The target is an ABM domain-containing protein from an unclassified Nitrospirota bacterium, or possibly one domain of it. The site is one face of a helix together with the neighbouring loops, and the binder is a nanobody. All structures and binding outcomes here are computed predictions rather than measurements.

Target sequence: MFAGFQTFECKQGKKFEMVMLWNSAILPELAKQSGCKGGLLLVDPESNKCMGIELWDDDVAASSFDTNGSFQKLAAKLTPVVTAPPERRQLQVMAQNVTQGT

Starting nanobody: EVQLQESGGGLVQAGGSLRLSCAASGRTSSIVINGWFRQAPGKEREFVAEISRSGNNIYYADSVKGRFTISRDNAKNTVYLQMNSLKPEDTAVYYCAAIASRAAALSYWGQGTQVTVSS

Modelled complex:
């Protein structure tokens, strides 16, 4: 399993729009991507710092998201709510134990 | 579910004060951020203020800094907006909002309360 993550800063007063954008547009579009296993938006409630995380079956699926222009299209939707373009990295998932819906 | 209800709106003369309240009910322990927004006729809804659950991180729109104060009373599950030195341009419907952190983060909004500032 491979992870992409991006760090960014939310514009002041845009946290509510950020959450809505991720739930209504970003996460649904990630779910359509081949090999995508899920996505997360992390928001620090004590600052404007945010992180987006996506999980992929493998490094090929993760790399295809970047090279086929899909990441760039989704990142462009964030322009109204971020102070600068997100900084993105990809990393190997070496351990996990995630429980959802509890 | 989280439900939000605003109160305290009304008509006030320029230079006056109002205190808005936002009472939360339901799964209120999941709320991590509260906010106030406003929408004037023919304009987009704009940010006014936000406060973290801890009360330690507070942000204001530039247009209201020094005049408005957001606060919270966790025992009452209530967030306040103290509005001082009101101006006609503060006339709007004021909405309270919350981000609740559960299995998925959700945004919740009140129905709005009208604030009218006459000159």
């Amino acid at each position: 399993m491979f992870a992409g993550f991006q760090t960014f800063e939310c514009k002041q007063g845009k946290k509510f729009e950020m959450v809505m954008l991720w739930n209504s547009a970003i996460l649904p579009e990630l779910a359509k991507q081949s090999g995508c296993k899920g996505g997360l938006l992390l928001v620090d409630p004590e600052s404007n710092k945010c992180m987006g995380i996506e999980l992929w079956d493998d490094d090929v699926a993760a790399s295809s998201f970047d090279t086929n222009g899909s990441f760039q299209k989704l990142a462009a939707k964030l322009t109204p709510v971020v102070t600068a373009p997100p900084e993105r990295r990809q990393l190997q998932v070496m351990a996990q134990n995630v429980t959802q819906g509890t | 579910e989280v439900q939000l209800q605003e109160s305290g709106g009304g008509l006030v003369q320029a230079g006056g004060s109002l205190r808005l309240s936002c009472a939360a009910s339901g799964r209120t322990s999941s709320i991590v951020i509260n906010g106030w927004f406003r929408q004037a006729p023919g304009k987009e809804r704009e940010f006014v203020a936000e406060i973290s659950r801890s009360g330690n991180n507070i942000y204001y729109a530039d247009s209201v800094k020094g005049r408005f104060t957001i606060s919270r009373d966790n025992a009452k599950n209530t967030v306040y907006l103290q509005m001082n030195s009101l101006k006609p341009e503060d006339t709007a419907v004021y909405y309270c909002a919350a981000i609740a952190s559960r299995a998925a983060a959700l945004s919740y909004w009140g129905q709005g309360t009208q604030v009218t500032v006459s000159s």

Numbering runs sequentially along each chain, with no antibody scheme. At the start, target Phe16 lies against the nanobody's Ile33, Phe37, Ala97, Ile99 and Trp109. In CDR2, Glu50 forms a salt bridge with target Lys15, while Ser52 and Ser54 hydrogen-bond to target Glu46. Every replacement below is in the nanobody, and each mutant is built on the working design, meaning the best one so far.

The first mutant combines Val32Phe and Ile33Lys in CDR1 with Ile99Tyr in CDR3, and is predicted to bind far worse than the start. No reliable pose emerges. Ile33 had rested on target Phe16 and Pro45, and Ile99 on Lys15, Phe16 and Val19. A charge and two rings may be too much for this largely nonpolar patch, though their effects cannot be separated.

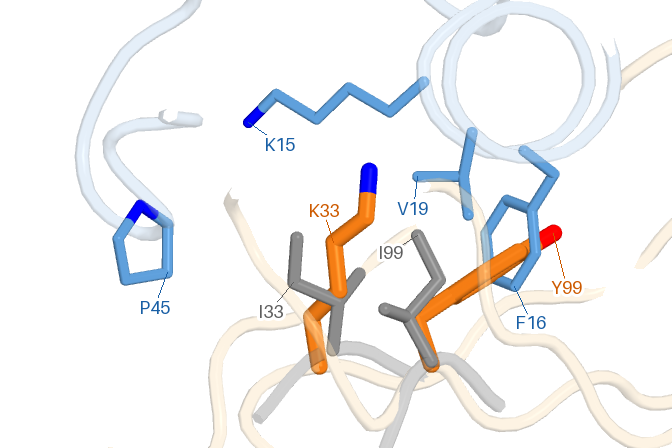
Ile33Lys and Ile99Tyr overlaid on the starting pose near target Lys15, Phe16, Val19 and Pro45, with old side chains gray, new ones orange and target residues blue. Here and below, any dashes link polar atoms that lie close in one sampled model; some don't hold up in repeat predictions, and the text doesn't count them.

For Ile33Met, Gly35Leu and Ser54Glu, predicted affinity declines, again without a dependable pose. Ser54 had hydrogen-bonded to target Glu46, so a glutamate there could repel its partner. Leucine at 35 might also crowd target Phe16, which the glycine only grazed. The start remains the working design.

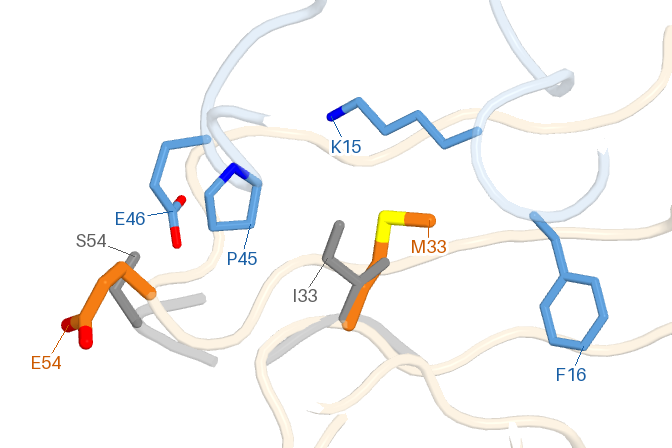
Ile33Met and Ser54Glu beside target Phe16, Pro45 and Glu46.

Try Asn57Tyr in CDR2, and modelled binding rises. The asparagine lay against target Glu46 alone, whereas tyrosine covers Glu46 and Ser47 and hydrogen-bonds to Asn48. A broad ring with a polar tip seems to suit this loop. Elsewhere, binder Tyr59 gains a hydrogen bond to target Gln12, and binder Glu50 loses its salt bridge. Tyr57 is carried forward.

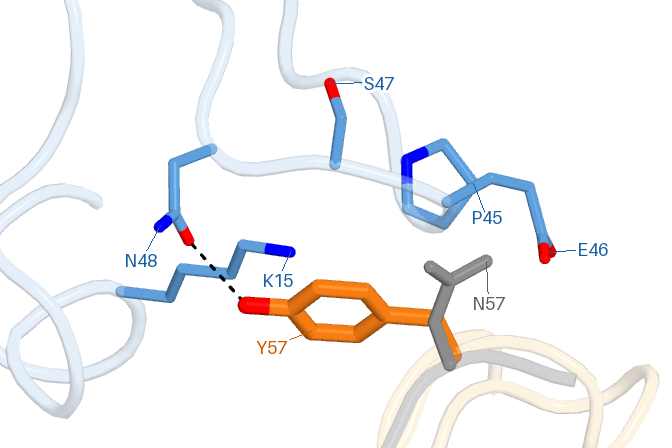
Asn57Tyr beside target Glu46, Ser47 and Asn48.

With Tyr57Trp, engagement is expected to remain about steady. Tryptophan lies against target Glu46, Ser47 and Asn48 but lacks the hydrogen bond. Its larger surface may make up the difference, which suggests that covering the loop matters more than that particular bond. Tyrosine stays.

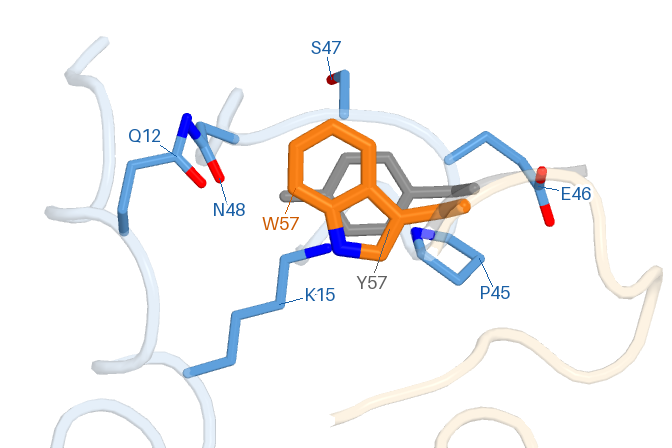
Tyr57Trp along the target loop from Pro45 to Asn48.

Next to the working design, the mutant with Glu50Asp, Ser52Tyr and Ala98Val is predicted to bind worse. Asp50 makes a salt bridge with target Lys15, and Val98 remains at the fringe of Phe16. However, Tyr52 trades the serine's hydrogen bond to target Glu46 for contact with Pro45, and binder Ser54 loses its bond to Glu46 too. Taking both hydroxyls away from that glutamate plausibly costs more than the salt bridge returns. None of this is kept.

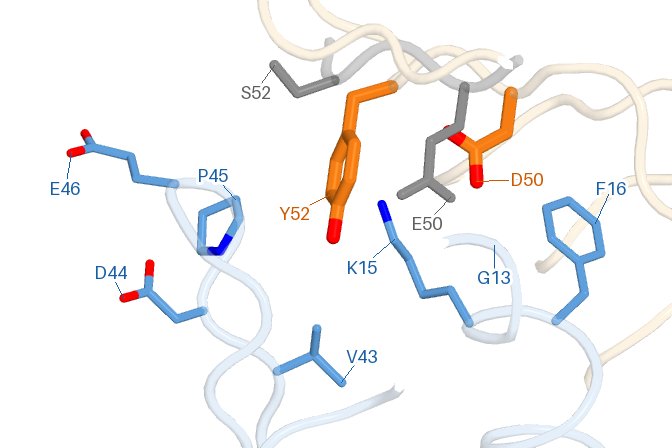
Ser52Tyr and Glu50Asp near target Lys15, Pro45 and Glu46.

Ile99Leu in CDR3 improves predicted affinity. Both isomers touch target Lys15, Phe16 and Val19, so the gain probably comes from shape, as the branch moves one carbon farther from the backbone. The neighbours adjust too: binder Val32 now meets target Pro45, and Tyr57 takes over from Ile33 against target Lys15. Leu99 joins the working design.

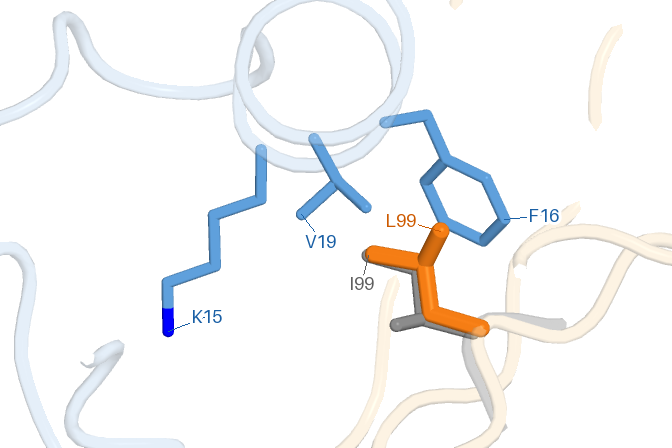
Ile99Leu facing target Lys15, Phe16 and Val19.

Put in Tyr57Ser and Leu99Val, and computed binding drops. Ser57 keeps target Glu46 but loses Lys15 and the hydrogen bond to Asn48, while Val99 reaches only Phe16. Both side chains appear too short for their spaces. Binder Glu50 regains its salt bridge, yet that does not rescue the mutant, which is set aside.

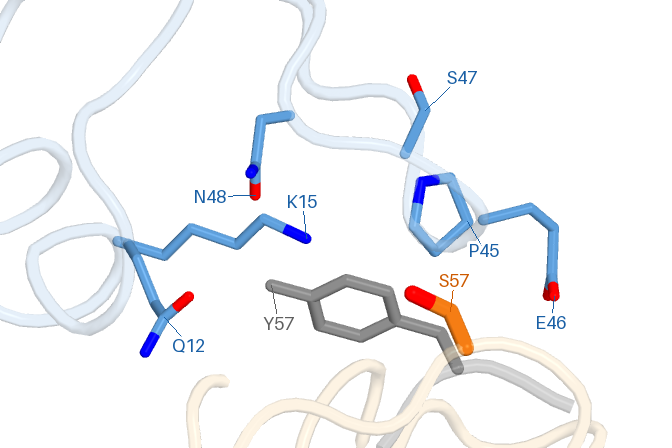
Tyr57Ser near target Lys15, Glu46 and Asn48.

With Asn56Gly in CDR2, predicted engagement stays much the same. Either residue only brushes target Glu46, so removing the side chain apparently costs little. The working design is unchanged.

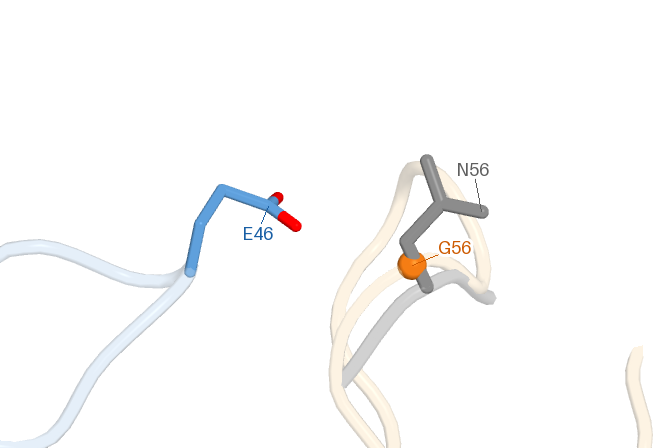
Asn56Gly next to target Glu46.

Combining Asn56Gly with Arg102Leu and Ala105Lys in CDR3 gives a mutant predicted to bind better than the working design. Position 102 has no stable target contact before or after, and Lys105 merely grazes target Met20, so the contacts do not explain the gain. Since Asn56Gly alone was neutral, the CDR3 replacements probably contribute. All three are kept.

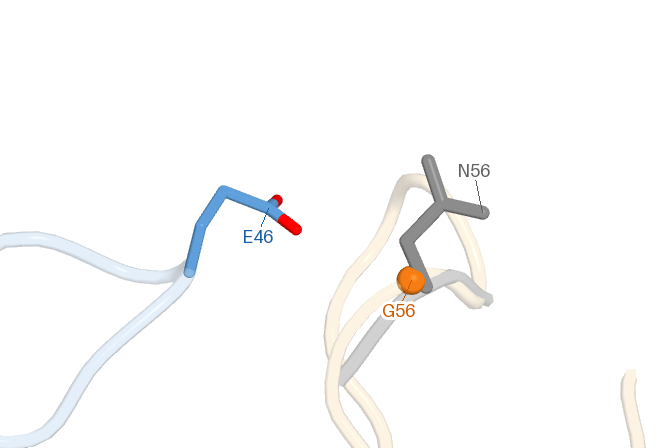
Asn56Gly in the triple mutant, with target Glu46.

For Ile33Ala, Tyr57Ser and Ser107Ile, predicted affinity falls steeply. Ala33 gives up target Pro45 and hardly reaches Phe16, while Ser57 retains almost none of the tyrosine's hold on target Lys15 and the Glu46 loop. In CDR3, Ile107 adds target Phe16 to the serine's contact with Met20, but the two truncations seem to outweigh any benefit. The mutant is dropped.

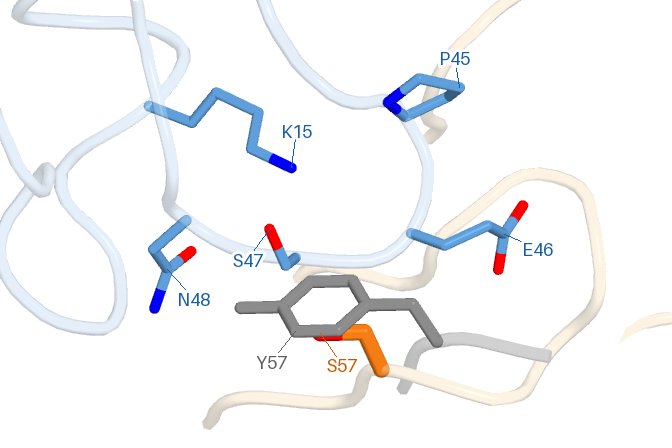
Tyr57Ser with target Lys15, Glu46, Ser47 and Asn48.

Try Ile33Gly alone, and modelled binding weakens. Isoleucine lay against target Phe16 and Pro45, whereas glycine only skims Phe16. Binder Val32 also loses target Pro45, and Tyr57 loses Lys15, suggesting that the isoleucine helps seat its neighbours in this design. The replacement is not adopted.

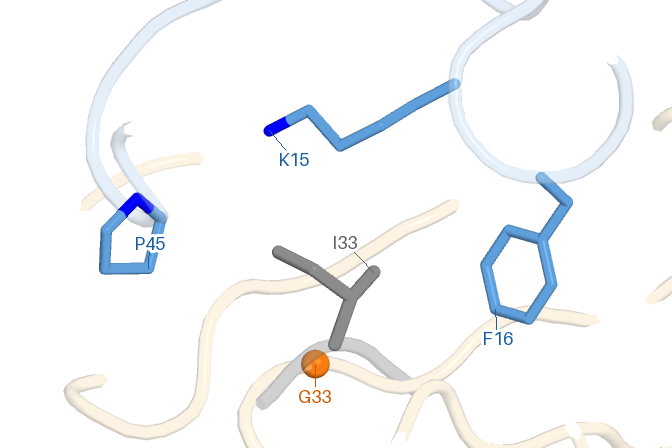
Ile33Gly near target Lys15, Phe16 and Pro45.

With Asn34Tyr, Tyr57Arg and Ala97Phe, engagement is expected to fade sharply, and no trustworthy pose is found. Ala97 in CDR3 already sat against target Phe16, with Asn34 in CDR1 close by, so two new rings could fill the space that phenylalanine needs. Arg57 also removes the ring that covered the target's Glu46 loop. The working design stands.

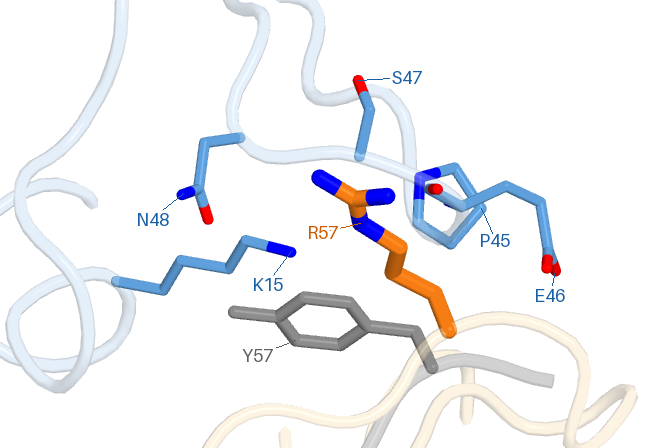
Tyr57Arg near target Lys15 and the loop from Pro45 to Asn48.

Compared with the working design, the CDR3 mutant Ala103Ser, Ala104Pro and Ser107Val is predicted to bind better. Ser107 touched target Met20, and valine reaches both Val19 and Met20, a sensible match for this nonpolar side of the helix. Binder Trp109 picks up Met20 as well. Ser103 makes no lasting contact, while Pro104 grazes target Asn23 and may stiffen CDR3. The three go forward together.

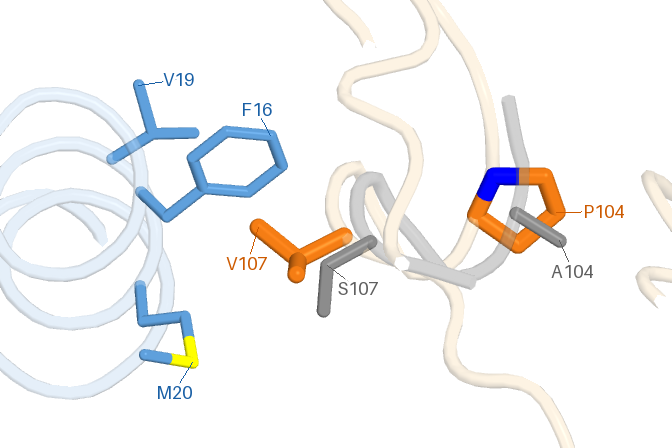
Ser107Val and Ala104Pro with target Phe16, Val19 and Met20.

Asn34Thr, Glu50Tyr and Ser54Arg together lower predicted affinity. Tyr50 settles against target Gly13 and Lys15, and Thr34 has no stable contact. Arg54 might look like a natural partner for target Glu46, but it only lies against it, with neither a salt bridge nor the serine's hydrogen bond. Binder Gly56 gains a backbone bond to Glu46, while Val107 shifts from target Val19 to Phe16 and Trp109 leaves Met20. The exchange seems unfavorable overall and is discarded.

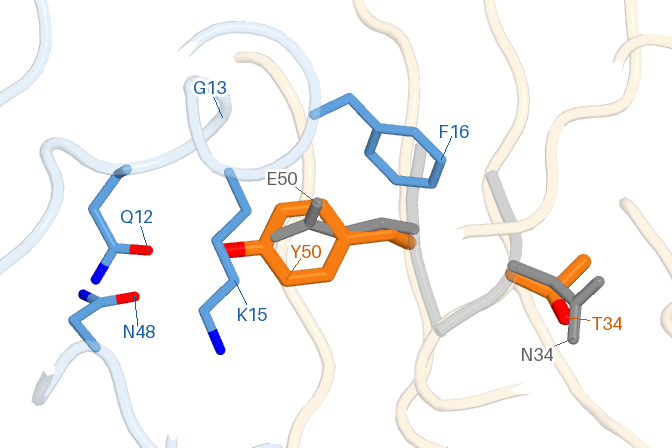
Glu50Tyr and Asn34Thr near target Gly13, Lys15 and Phe16.

Pair Ile33Gly with Tyr59Leu in CDR2, and computed binding rises. Gly33 again surrenders most of the isoleucine's contact, and Leu59 keeps target Gln12 but not Gly13. Binder Glu50, however, now forms a salt bridge with target Lys15 and lies against Phe16, and the Pro104 backbone hydrogen-bonds to target Asn23, although Tyr57 loses its bond to Asn48. The interface may have reseated. Ile33Gly alone hurt an earlier design, so the difference could lie in Leu59, the intervening CDR3 replacements, or both. The pair is kept.

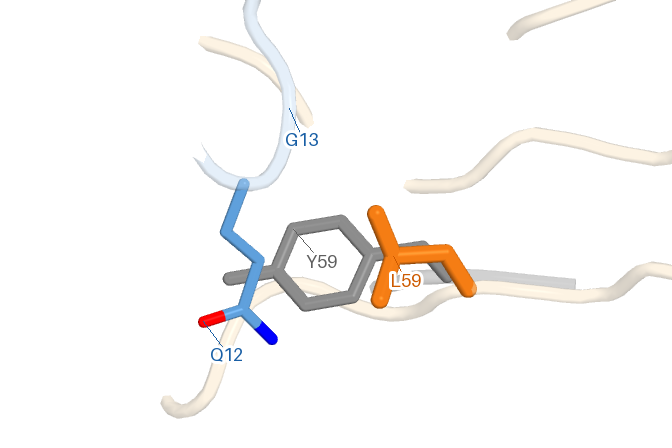
Tyr59Leu beside target Gln12 and Gly13.

With Val107Ser, engagement is expected to weaken. Valine spans target Phe16, Val19 and Met20, while serine touches only Met20. This reversion isolates position 107 and supports the idea that nonpolar contact with the helix is valuable. Val107 stays.

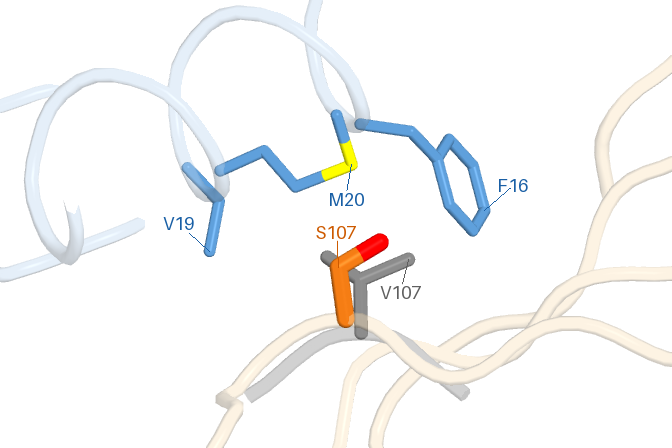
Val107Ser facing target Phe16, Val19 and Met20.

The mutant with Tyr57Ser, Lys105Pro and Val107Leu is predicted to bind far worse than the working design. Without a credible pose, any reason is tentative. Serine removes the ring that covered target Glu46 and Ser47, a second consecutive proline may distort CDR3, and leucine may fit the helix less neatly than valine. None is retained.

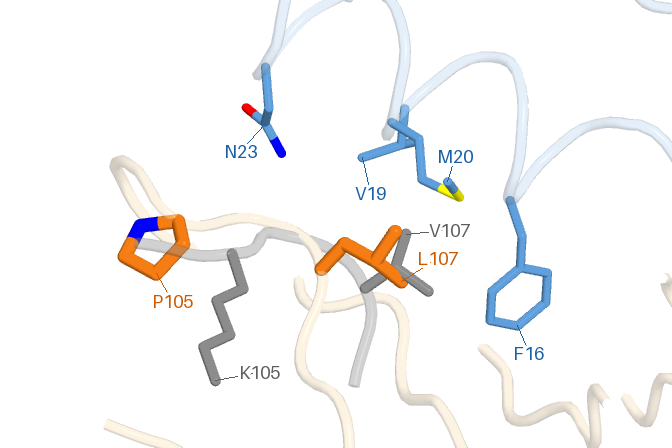
Val107Leu and Lys105Pro near target Phe16, Val19, Met20 and Asn23.

The best design overall carries Ile33Gly, Asn56Gly, Asn57Tyr, Tyr59Leu, Ile99Leu, Arg102Leu, Ala103Ser, Ala104Pro, Ala105Lys and Ser107Val. It is predicted to bind far better than the start, with a confidently modelled interface.

Final nanobody: EVQLQESGGGLVQAGGSLRLSCAASGRTSSIVGNGWFRQAPGKEREFVAEISRSGGYILYADSVKGRFTISRDNAKNTVYLQMNSLKPEDTAVYYCAALASLSPKLVYWGQGTQVTVSS

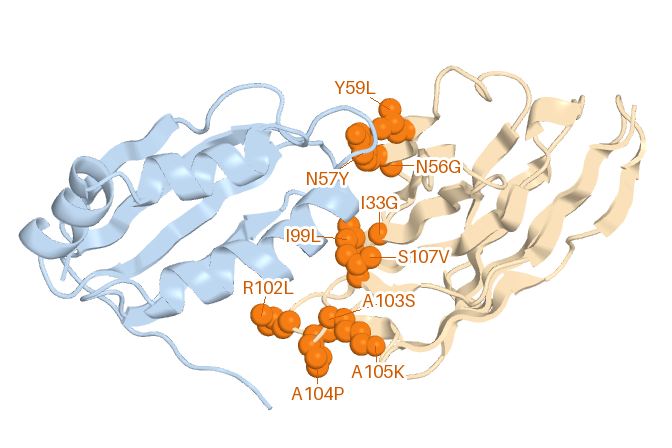
The final complex, with the target pale blue, the nanobody pale orange and side chains that differ from the start as orange spheres.

For this target, the predictions favor a close nonpolar fit around its Phe16, Val19 and Met20. The binder supplies that with Phe37, Ala97, Leu99, Leu106, Val107 and Trp109, and single replacements support leucine over isoleucine at 99 and valine over serine at 107. At the target's Glu46 loop, they favor an aromatic residue at binder position 57, tyrosine or tryptophan, alongside small hydrogen-bond donors at 52 and 54. Binder Glu50 pairs with target Lys15 in the best design, but that salt bridge alone does not track with better predicted binding.

The things to avoid appear to be short side chains at binder positions 57 and 99, bulky or charged substitutes for Ser52 and Ser54, and extra rings crowding target Phe16, though these warnings come from combined replacements. Binder position 33 depends on context, so check any truncation there in the design you actually mean to use.